# Tuning a nanobody against the helicase DDX59

The starting design was a 124-residue nanobody that set all three CDR loops against a patch of helices and loops on the C-terminal helicase domain of human DDX59, a probable ATP-dependent RNA helicase. All structures and binding outcomes here were computed, and none has experimental backing.

Target sequence: NVRQIILWVEDPAKKKKLFEILNDKKLFKPPVLVFVDCKLGADLLSEAVQKITGLKSISIHSEKSQIERKNILKGLLEGDYEVVVSTGVLGRGLDLISVRLVVNFDMPSSMDEYVHQIGRVGRLGQNGTAITFINNNSKRLFWDIAKRVKPTGSILPPQLLNSP

Starting nanobody: EVQLLESGGGEVQPGGSLRLSCAASGFTLYDHVMSWYRQAPGKQREWVSTIAKYFPPLYAESVKGRFTISRDNAKNTLYLQMSSLRAEDTAVYYCATDLKGESTGKKAEEYDYWGQGTLVTVKP

Computed backbone of the complex, before any changes:
């Protein structure tokens, strides 16, 4: 019950593509969980999302204090945040969050992590979507991604399929 | 082995310019948060600038408009172009990185790898 979409997005275009997704009324169902590869990236991207789109956005990662993490979780449960940007090394409390949309802004370094991240979608019987940005930086995972996603019927990027 | 090697320091007159380089080996510089720090005699290490992919560089207020951080990914090298130099810019300059992605950019204790430093002296 998770729709897995793989988009070919070069690094300079990733922010614009994310903003397009967040403005797409068919895809945007808050809260949205966005995964990035580092803590500074999470902080900066959440600030950019709020500034550019006006959506209530916050970052979460292991360097947030215990009090900050508690307040973020309370805000998520109360609907105070629409977009949460997180590193792949999530705090324990985010395992309990059920979302309708995951965006892997950075492709995870392993398929185990990919499966874990998309597993945040569709909990409690809800349908959901996971969108993943990919480019040559994740070349080692192309076969594994194609193997997982192709049976779902989703169209894979030609650049991924044509990679040697 | 991870190494960071700074160069380009020296003596300069007030108002002058210098370009610092930080050659990186053992990792791909583009994939990681890179920062410049400086330490004046008798002072604590001070954050100067940070570059990461996707975002405009960040600068300390004391250097904003005068310093430019950049990188050349083909050479795996980080740069700091310093202009309009002042006496208070005198310091040993360090480049730093955090390979685990745990740095938030400005706290020196978050960085695992540091260069040896290059001395910049702005003459009175």
């Amino acid at each position: 019950n998770v729709r897995q979409i793989i988009l070919w997005v070069e690094d300079p275009a990733k922010k614009k593509k994310l903003f397009e997704i967040l403005n797409d009324k068919k895809l945007f169902k808050p809260p949205v969980l966005v995964f990035v590869d580092c803590k500074l990236g999470a902080d900066l991207l959440s600030e950019a999302v709020q500034k550019i789109t006006g959506l209530k956005s916050i970052s979460i990662h292991s360097e947030k204090s215990q009090i900050e993490r508690k307040n973020i979780l309370k805000g998520l449960l109360e609907g105070d945040y629409e977009v949460v940007v997180s590193t792949g090394v999530l705090g324990r409390g985010l395992d309990l969050i059920s979302v309708r949309l995951v965006v892997n802004f950075d492709m995870p370094s392993s398929m185990d992590e990919y499966v874990h991240q998309i597993g945040r979608v569709g909990r409690l019987g809800q349908n959901g979507t996971a969108i993943t940005f990919i480019n040559n930086n994740s070349k080692r995972l192309f076969w594994d991604i194609a193997k997982r996603v192709k049976p779902t019927g989703s169209i894979l990027p030609p650049q991924l399929l044509n990679s040697p | 082995e991870v190494q960071l090697l700074e160069s380009g320091g020296g003596e300069v007159q007030p108002g002058g310019s210098l370009r610092l380089s930080c050659a990186a080996s053992g990792f791909t510089l583009y994939d990681h948060v890179m920062s410049w720090y400086r330490q004046a005699p008798g002072k604590q290490r001070e954050w100067v600038s940070t570059i990461a992919k996707y975002f405009p560089p960040l600068y300390a207020e004391s250097v904003k408009g005068r310093f430019t951080i950049s990188r050349d990914n083909a050479k795996n090298t980080l740069y700091l172009q310093m202009s309009s130099l002042r006496a208070e810019d005198t310091a040993v300059y360090y480049c730093a990185t955090d390979l685990k992605g745990e740095s938030t950019g400005k706290k020196a204790e978050e960085y695992d790898y540091w260069g040896q430093g290059t001395l910049v002296t702005v003459k009175p």

Numbering runs sequentially along each chain, without an antibody scheme. In CDR2, Tyr54 nestled among the target's Asp11, Lys14, Phe105 and Asp106, while the binder's Phe55 lay against target Lys15, Leu44 and Leu45. CDR1 reached target Asp11 and Leu40, and CDR3 made backbone hydrogen bonds with target Lys39 and Leu40.

## K53R+F55Y+S103T

Besides Phe55, this variant replaced the binder's Lys53, salt-bridged to target Asp37, and its Ser103, backbone-bonded to target Leu40. Modelled in complex with the target, it was seemingly a weaker binder, so the starting design remained the current lead. No reliable pose emerged to show which substitution was responsible.

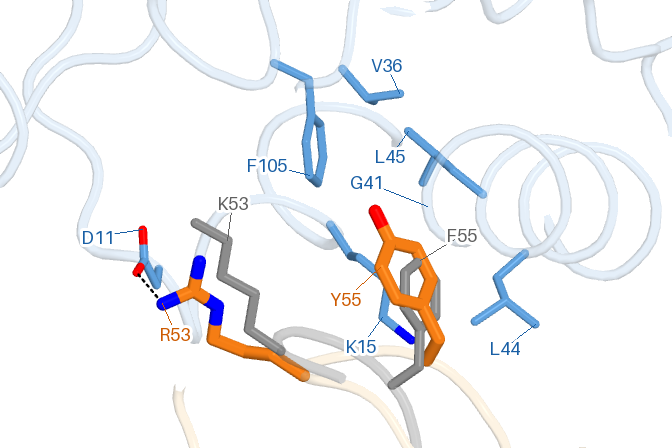
F55Y and K53R near target Asp11, Lys15, Leu44 and Leu45, with old side chains gray, new ones orange and target residues blue. Dashes in these pictures mark polar contacts in a single prediction; a bond that most other predictions lack is treated as absent in the text.

## D31F+S103A+E110D

The binder's Asp31 had no steady partner, its Ser103 bonded to target Leu40, and its Glu110 sat near the like charge of target Glu63. This variant was predicted to be a far stronger binder than the current lead, and replaced it.

The new Phe31 rested against target Asn137, Ala103 only grazed target Lys39 and Leu40, and Asp110 still faced target Glu63. The added aromatic contact may have helped, but the three effects could not be separated.

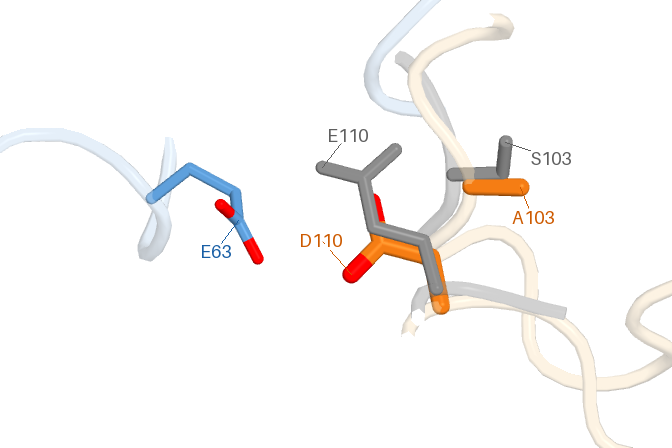
S103A and E110D, shown with target Glu63.

## T104N

Thr104 in CDR3 leaned on the target's Lys39 and Glu63. Assessed against the target, T104N gave a predicted loss in affinity and was dropped.

Asparagine still touched Lys39 and hydrogen-bonded to Glu63, but the binder's Glu102 lost its packing and salt bridge with Lys39. The longer side chain may have disturbed the loop, costing more than its new bond earned.

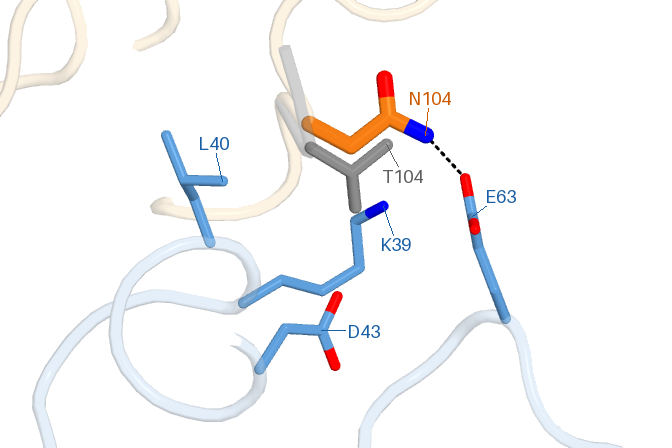
T104N among target Lys39, Leu40, Asp43 and Glu63.

## K53R+Y54G+E102Y

The binder's Lys53 and Glu102 formed salt bridges with target Asp37 and Lys39, respectively, and its Tyr54 hydrogen-bonded to target Lys14 and Asp106. Predicted affinity was greatly diminished versus the current lead, which stayed.

The complex could not be placed with confidence. Losing a well-packed ring to flexible glycine could explain this, as could losing the charge at binder position 102.

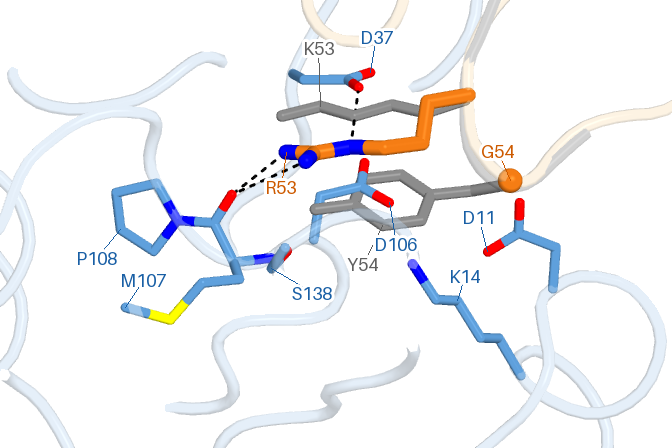
K53R and Y54G near target Asp11, Lys14, Asp37 and Asp106, with the old binder laid onto the new pose.

## L58Y+K100T+A103S

On the binder, Leu58 brushed target Leu40, Lys100 had no steady contact, and Ala103 grazed target Lys39 and Leu40. The bottom line was much poorer predicted binding, and the variant was discarded. Its pose was uncertain, and those light contacts did not explain so large a drop.

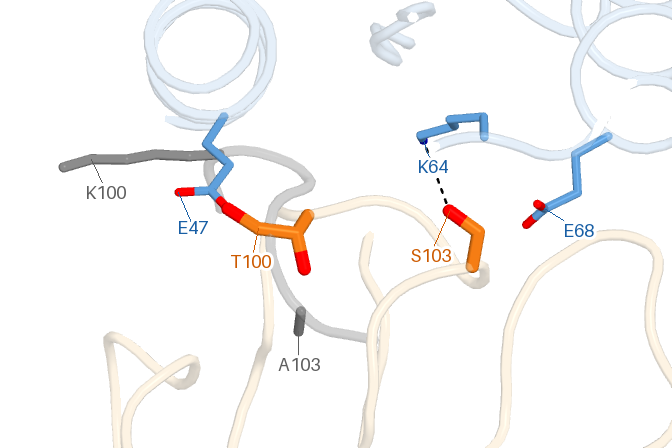
A103S and K100T with target Glu47, Lys64 and Glu68, the old binder overlaid on the new pose.

## A52I+K107R+A108P

The binder's Ala52 just reached target Leu40, its Lys107 paired with target Glu63, and its Ala108 had no lasting partner. Taking on these substitutions was predicted to improve binding, and all three were carried forward.

Ile52 packed against target Leu40, while neither Arg107 nor Pro108 held a steady contact in this model. A larger hydrophobic side chain plausibly suited the leucine surface, though proline may also have stiffened CDR3.

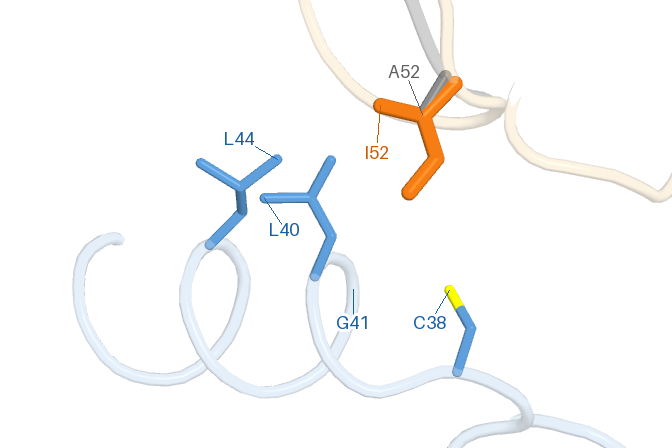
A52I beside target Cys38, Leu40, Gly41 and Leu44.

## F31D+A103S+R107K

Three binder positions reverted to their starting residues. In the current lead, Phe31 touched target Asn137, Ala103 now shared a backbone hydrogen bond with target Leu40, and Arg107 was unpaired. The modelled variant was seemingly a weaker binder and was set aside.

Lys107 regained its salt bridge to target Glu63 and Ser103 kept the backbone bond, but Asp31 found no partner and the binder's Tyr54 lost its packing against target Asp106. The restored charge pair apparently could not make up for the lost packing.

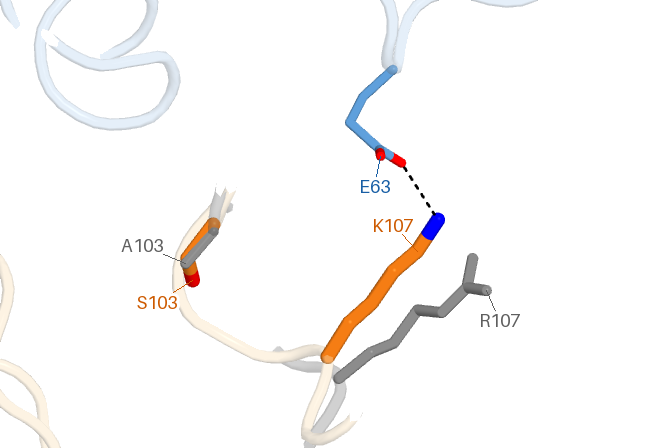
A103S and R107K, shown with target Glu63.

## F31Y+Y54N+F55M

This variant changed three binder rings: Phe31 on target Asn137, Tyr54 in its niche by target Phe105, and Phe55 on target Leu44 and Leu45. It was predicted to be a far weaker binder than the current lead and was not kept. No dependable pose was found, possibly because both CDR2 rings went at once.

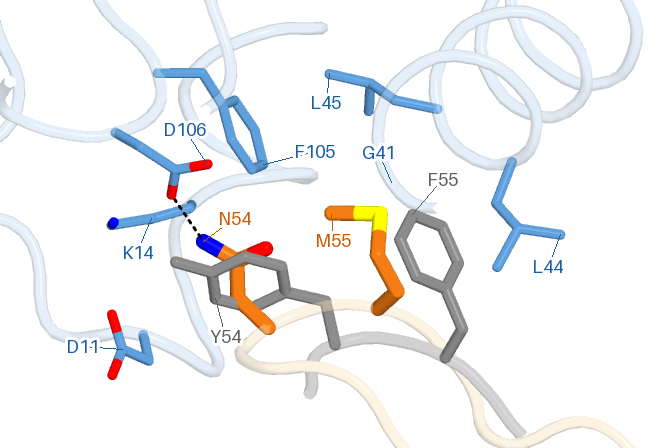
Y54N and F55M near target Lys14, Leu44, Leu45, Phe105 and Asp106.

## F55V

Here the binder's Phe55, which covered target Lys15, Leu44 and Leu45, changed alone. Against the target, F55V showed a large loss in computed affinity and was rejected.

This one substitution left the nanobody without a trustworthy pose. Valine is hydrophobic too, but probably too short to span the two leucines and the lysine's carbon chain.

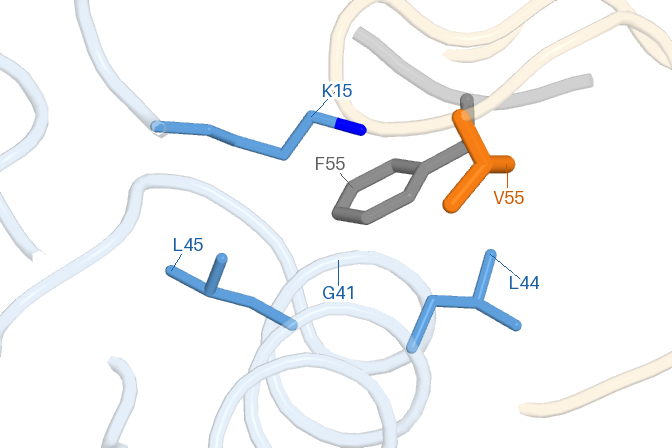
F55V facing target Lys15, Gly41, Leu44 and Leu45.

## H32S

His32 in CDR1 made no steady contact with the target. Predicted affinity improved slightly with H32S, which became the current lead.

Serine had no steady partner either. Elsewhere, the binder's Leu58 gained contact with target Leu44, and its Asp110 no longer sat close to target Glu63. Any benefit was presumably indirect, through a small shift in how the loops settled.

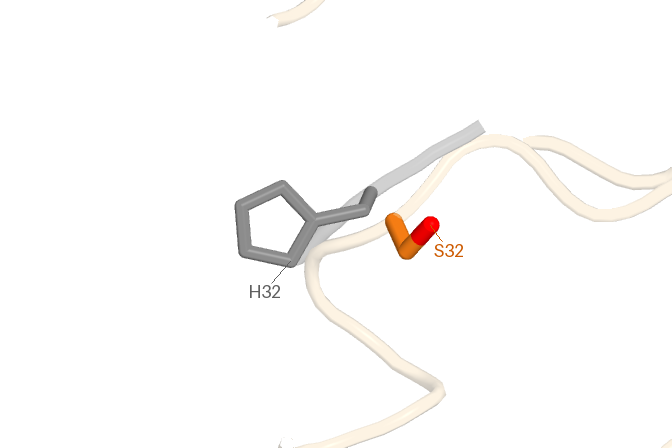
H32S, with no target residue close enough to be drawn.

## F31R+K53H+L58V

The binder's Phe31 met target Asn137, its Lys53 paired with target Asp37, and its Leu58 now lay on target Leu40 and Leu44. The verdict was much poorer predicted binding, so the current lead stood.

No pose was reliable enough to read. Histidine is mostly uncharged and valine has less reach than leucine, so both the salt bridge and the hydrophobic packing may have suffered.

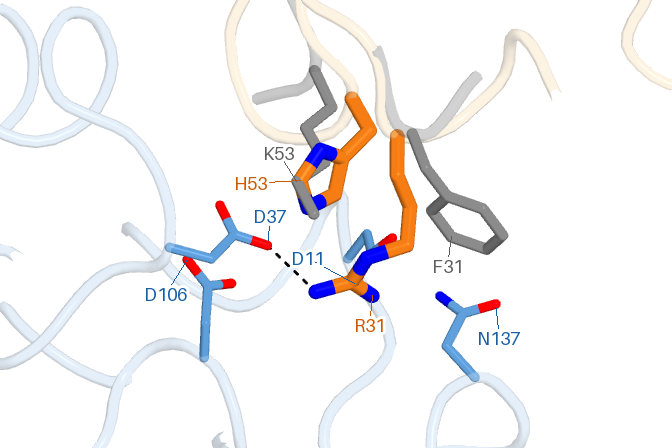
K53H and F31R near target Asp11, Asp37, Asp106 and Asn137.

## K53R

The binder's Lys53, partner of target Asp37, was next changed by itself. With arginine there, the expected result was essentially no change in binding, and lysine stayed.

Arginine formed salt bridges with target Asp11, Asp37 and Asp106. However, the binder's Tyr30 and Leu58 lost packing against target Asp11 and Leu44, and its Asp110 again approached target Glu63, perhaps cancelling the gain. This suggested that K53R alone had not caused the losses in the earlier variants containing it.

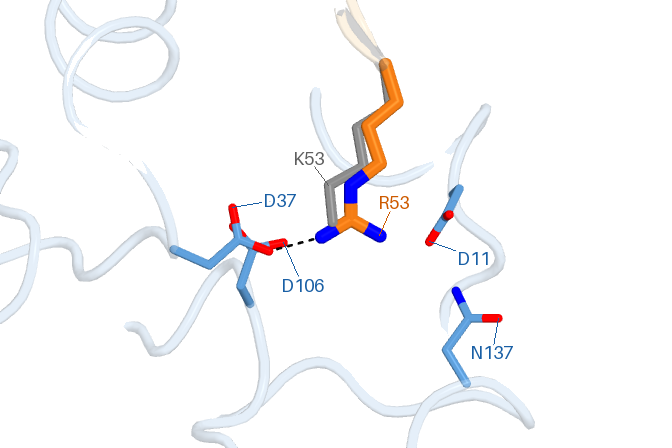
K53R among target Asp11, Asp37, Asp106 and Asn137.

## T104S

This substitution removed a methyl group from the binder's Thr104, which touched target Lys39 and Glu63. In the modelled complex, the variant seemed no different as a binder, and threonine was retained.

Serine kept only the Glu63 contact. The binder's Glu102 gained a backbone hydrogen bond to target Lys39 and its Arg107 met target Glu63, while its Leu58 left target Leu44 and its Asp110 neared that same glutamate. These small trades apparently balanced.

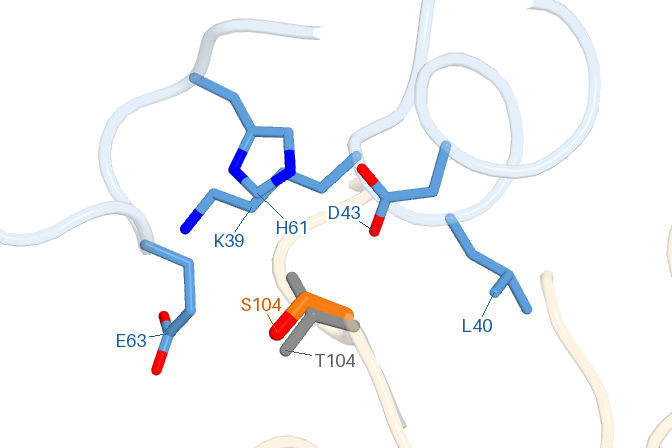
T104S beside target Lys39, Asp43, His61 and Glu63.

## T104F

The same threonine, between target Lys39 and Glu63, then became phenylalanine. This variant was predicted to be a weaker binder than the current lead and was dropped.

The ring additionally reached target Asp43 and His61, and other binder residues gained contacts too, but Ala103 lost its backbone hydrogen bond to target Leu40. As with asparagine, a larger residue seemed to gain contacts at a neighbour's expense.

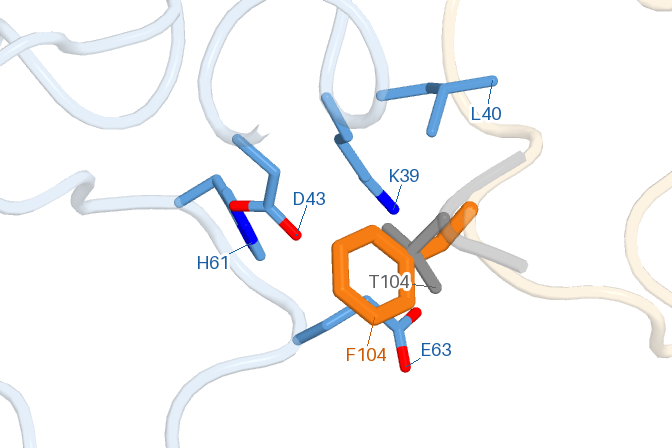
T104F with target Lys39, Leu40, Asp43, His61 and Glu63.

## Y54D

The binder's Tyr54 packed against target Asp11, Lys14, Phe105 and Asp106, and made hydrogen bonds there as well. With Y54D, computed affinity diminished versus the current lead, so tyrosine stayed.

Aspartate kept the backbone hydrogen bond to target Lys15 but otherwise touched only target Pro12. Despite some gains elsewhere, the binder's Tyr30 and Ala103 lost their hydrogen bonds. A short acid probably could not fill the niche and was poorly matched to its two aspartates.

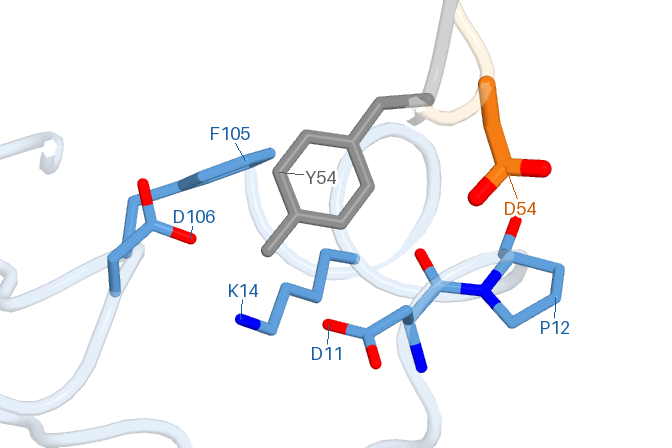
Y54D near target Asp11, Pro12, Lys14, Phe105 and Asp106.

## Y30L+T50V+E102W

The binder's Tyr30 hydrogen-bonded to target Asp11, its Thr50 skimmed target Leu40, and its Glu102 paired with target Lys39. The upshot was far poorer predicted binding, and the variant was not adopted. Its pose was unresolved, though removing polar anchors from two loops at once was a plausible cause.

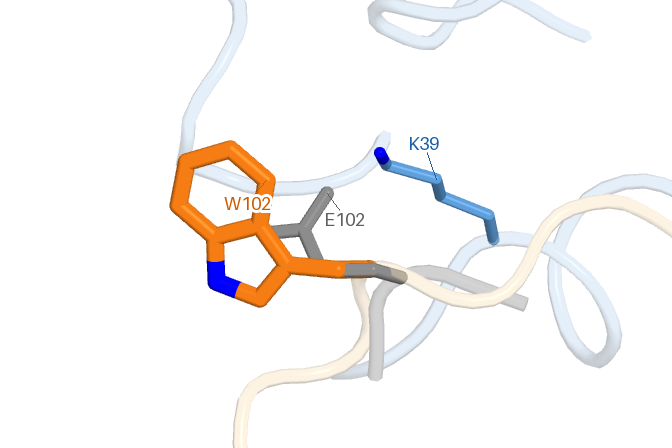
E102W, shown with target Lys39.

## The final design

The best design was the one reached with H32S, carrying D31F+H32S+A52I+S103A+K107R+A108P+E110D. It was predicted to bind far better than the start, through a confidently modelled interface in which Arg107 did form a salt bridge with target Glu63.

Final sequence: EVQLLESGGGEVQPGGSLRLSCAASGFTLYFSVMSWYRQAPGKQREWVSTIIKYFPPLYAESVKGRFTISRDNAKNTLYLQMSSLRAEDTAVYYCATDLKGEATGKRPEDYDYWGQGTLVTVKP

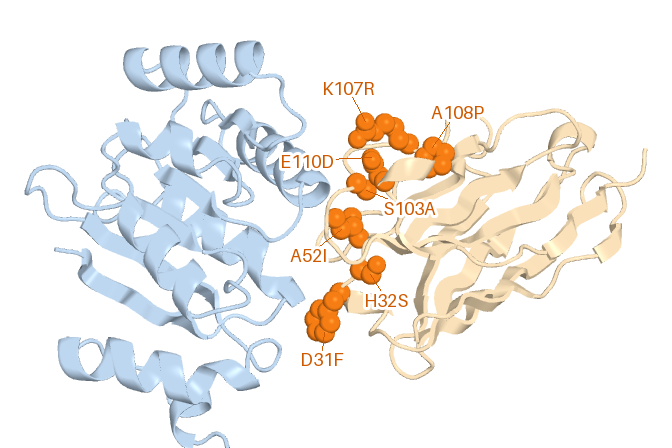
The final complex, with the target pale blue, the binder pale orange and side chains that differ from the start as orange spheres.

## What this target wants

The predictions favored an aromatic pair in CDR2: Tyr54 to pack and hydrogen-bond around target Lys14, Phe105 and Asp106, and Phe55 to cover target Leu44 and Leu45. Binder position 53 suited a positive charge facing target Asp37, with lysine and arginine about equal. Hydrophobic Ile52 and Leu58 on target Leu40, and Phe31 on target Asn137, belonged to the favored arrangement, though none was tested alone.

In CDR3, the predictions favored a small threonine or serine at position 104. The best design also kept backbone bonds from its Gly101 and Ala103 to target Lys39 and Leu40, its Glu102 salt bridge, and its Tyr30 hydrogen bond to target Asp11.

The models argued against shrinking either CDR2 ring, enlarging binder position 104, or adding contacts that displace a neighbour's hydrogen bond or salt bridge.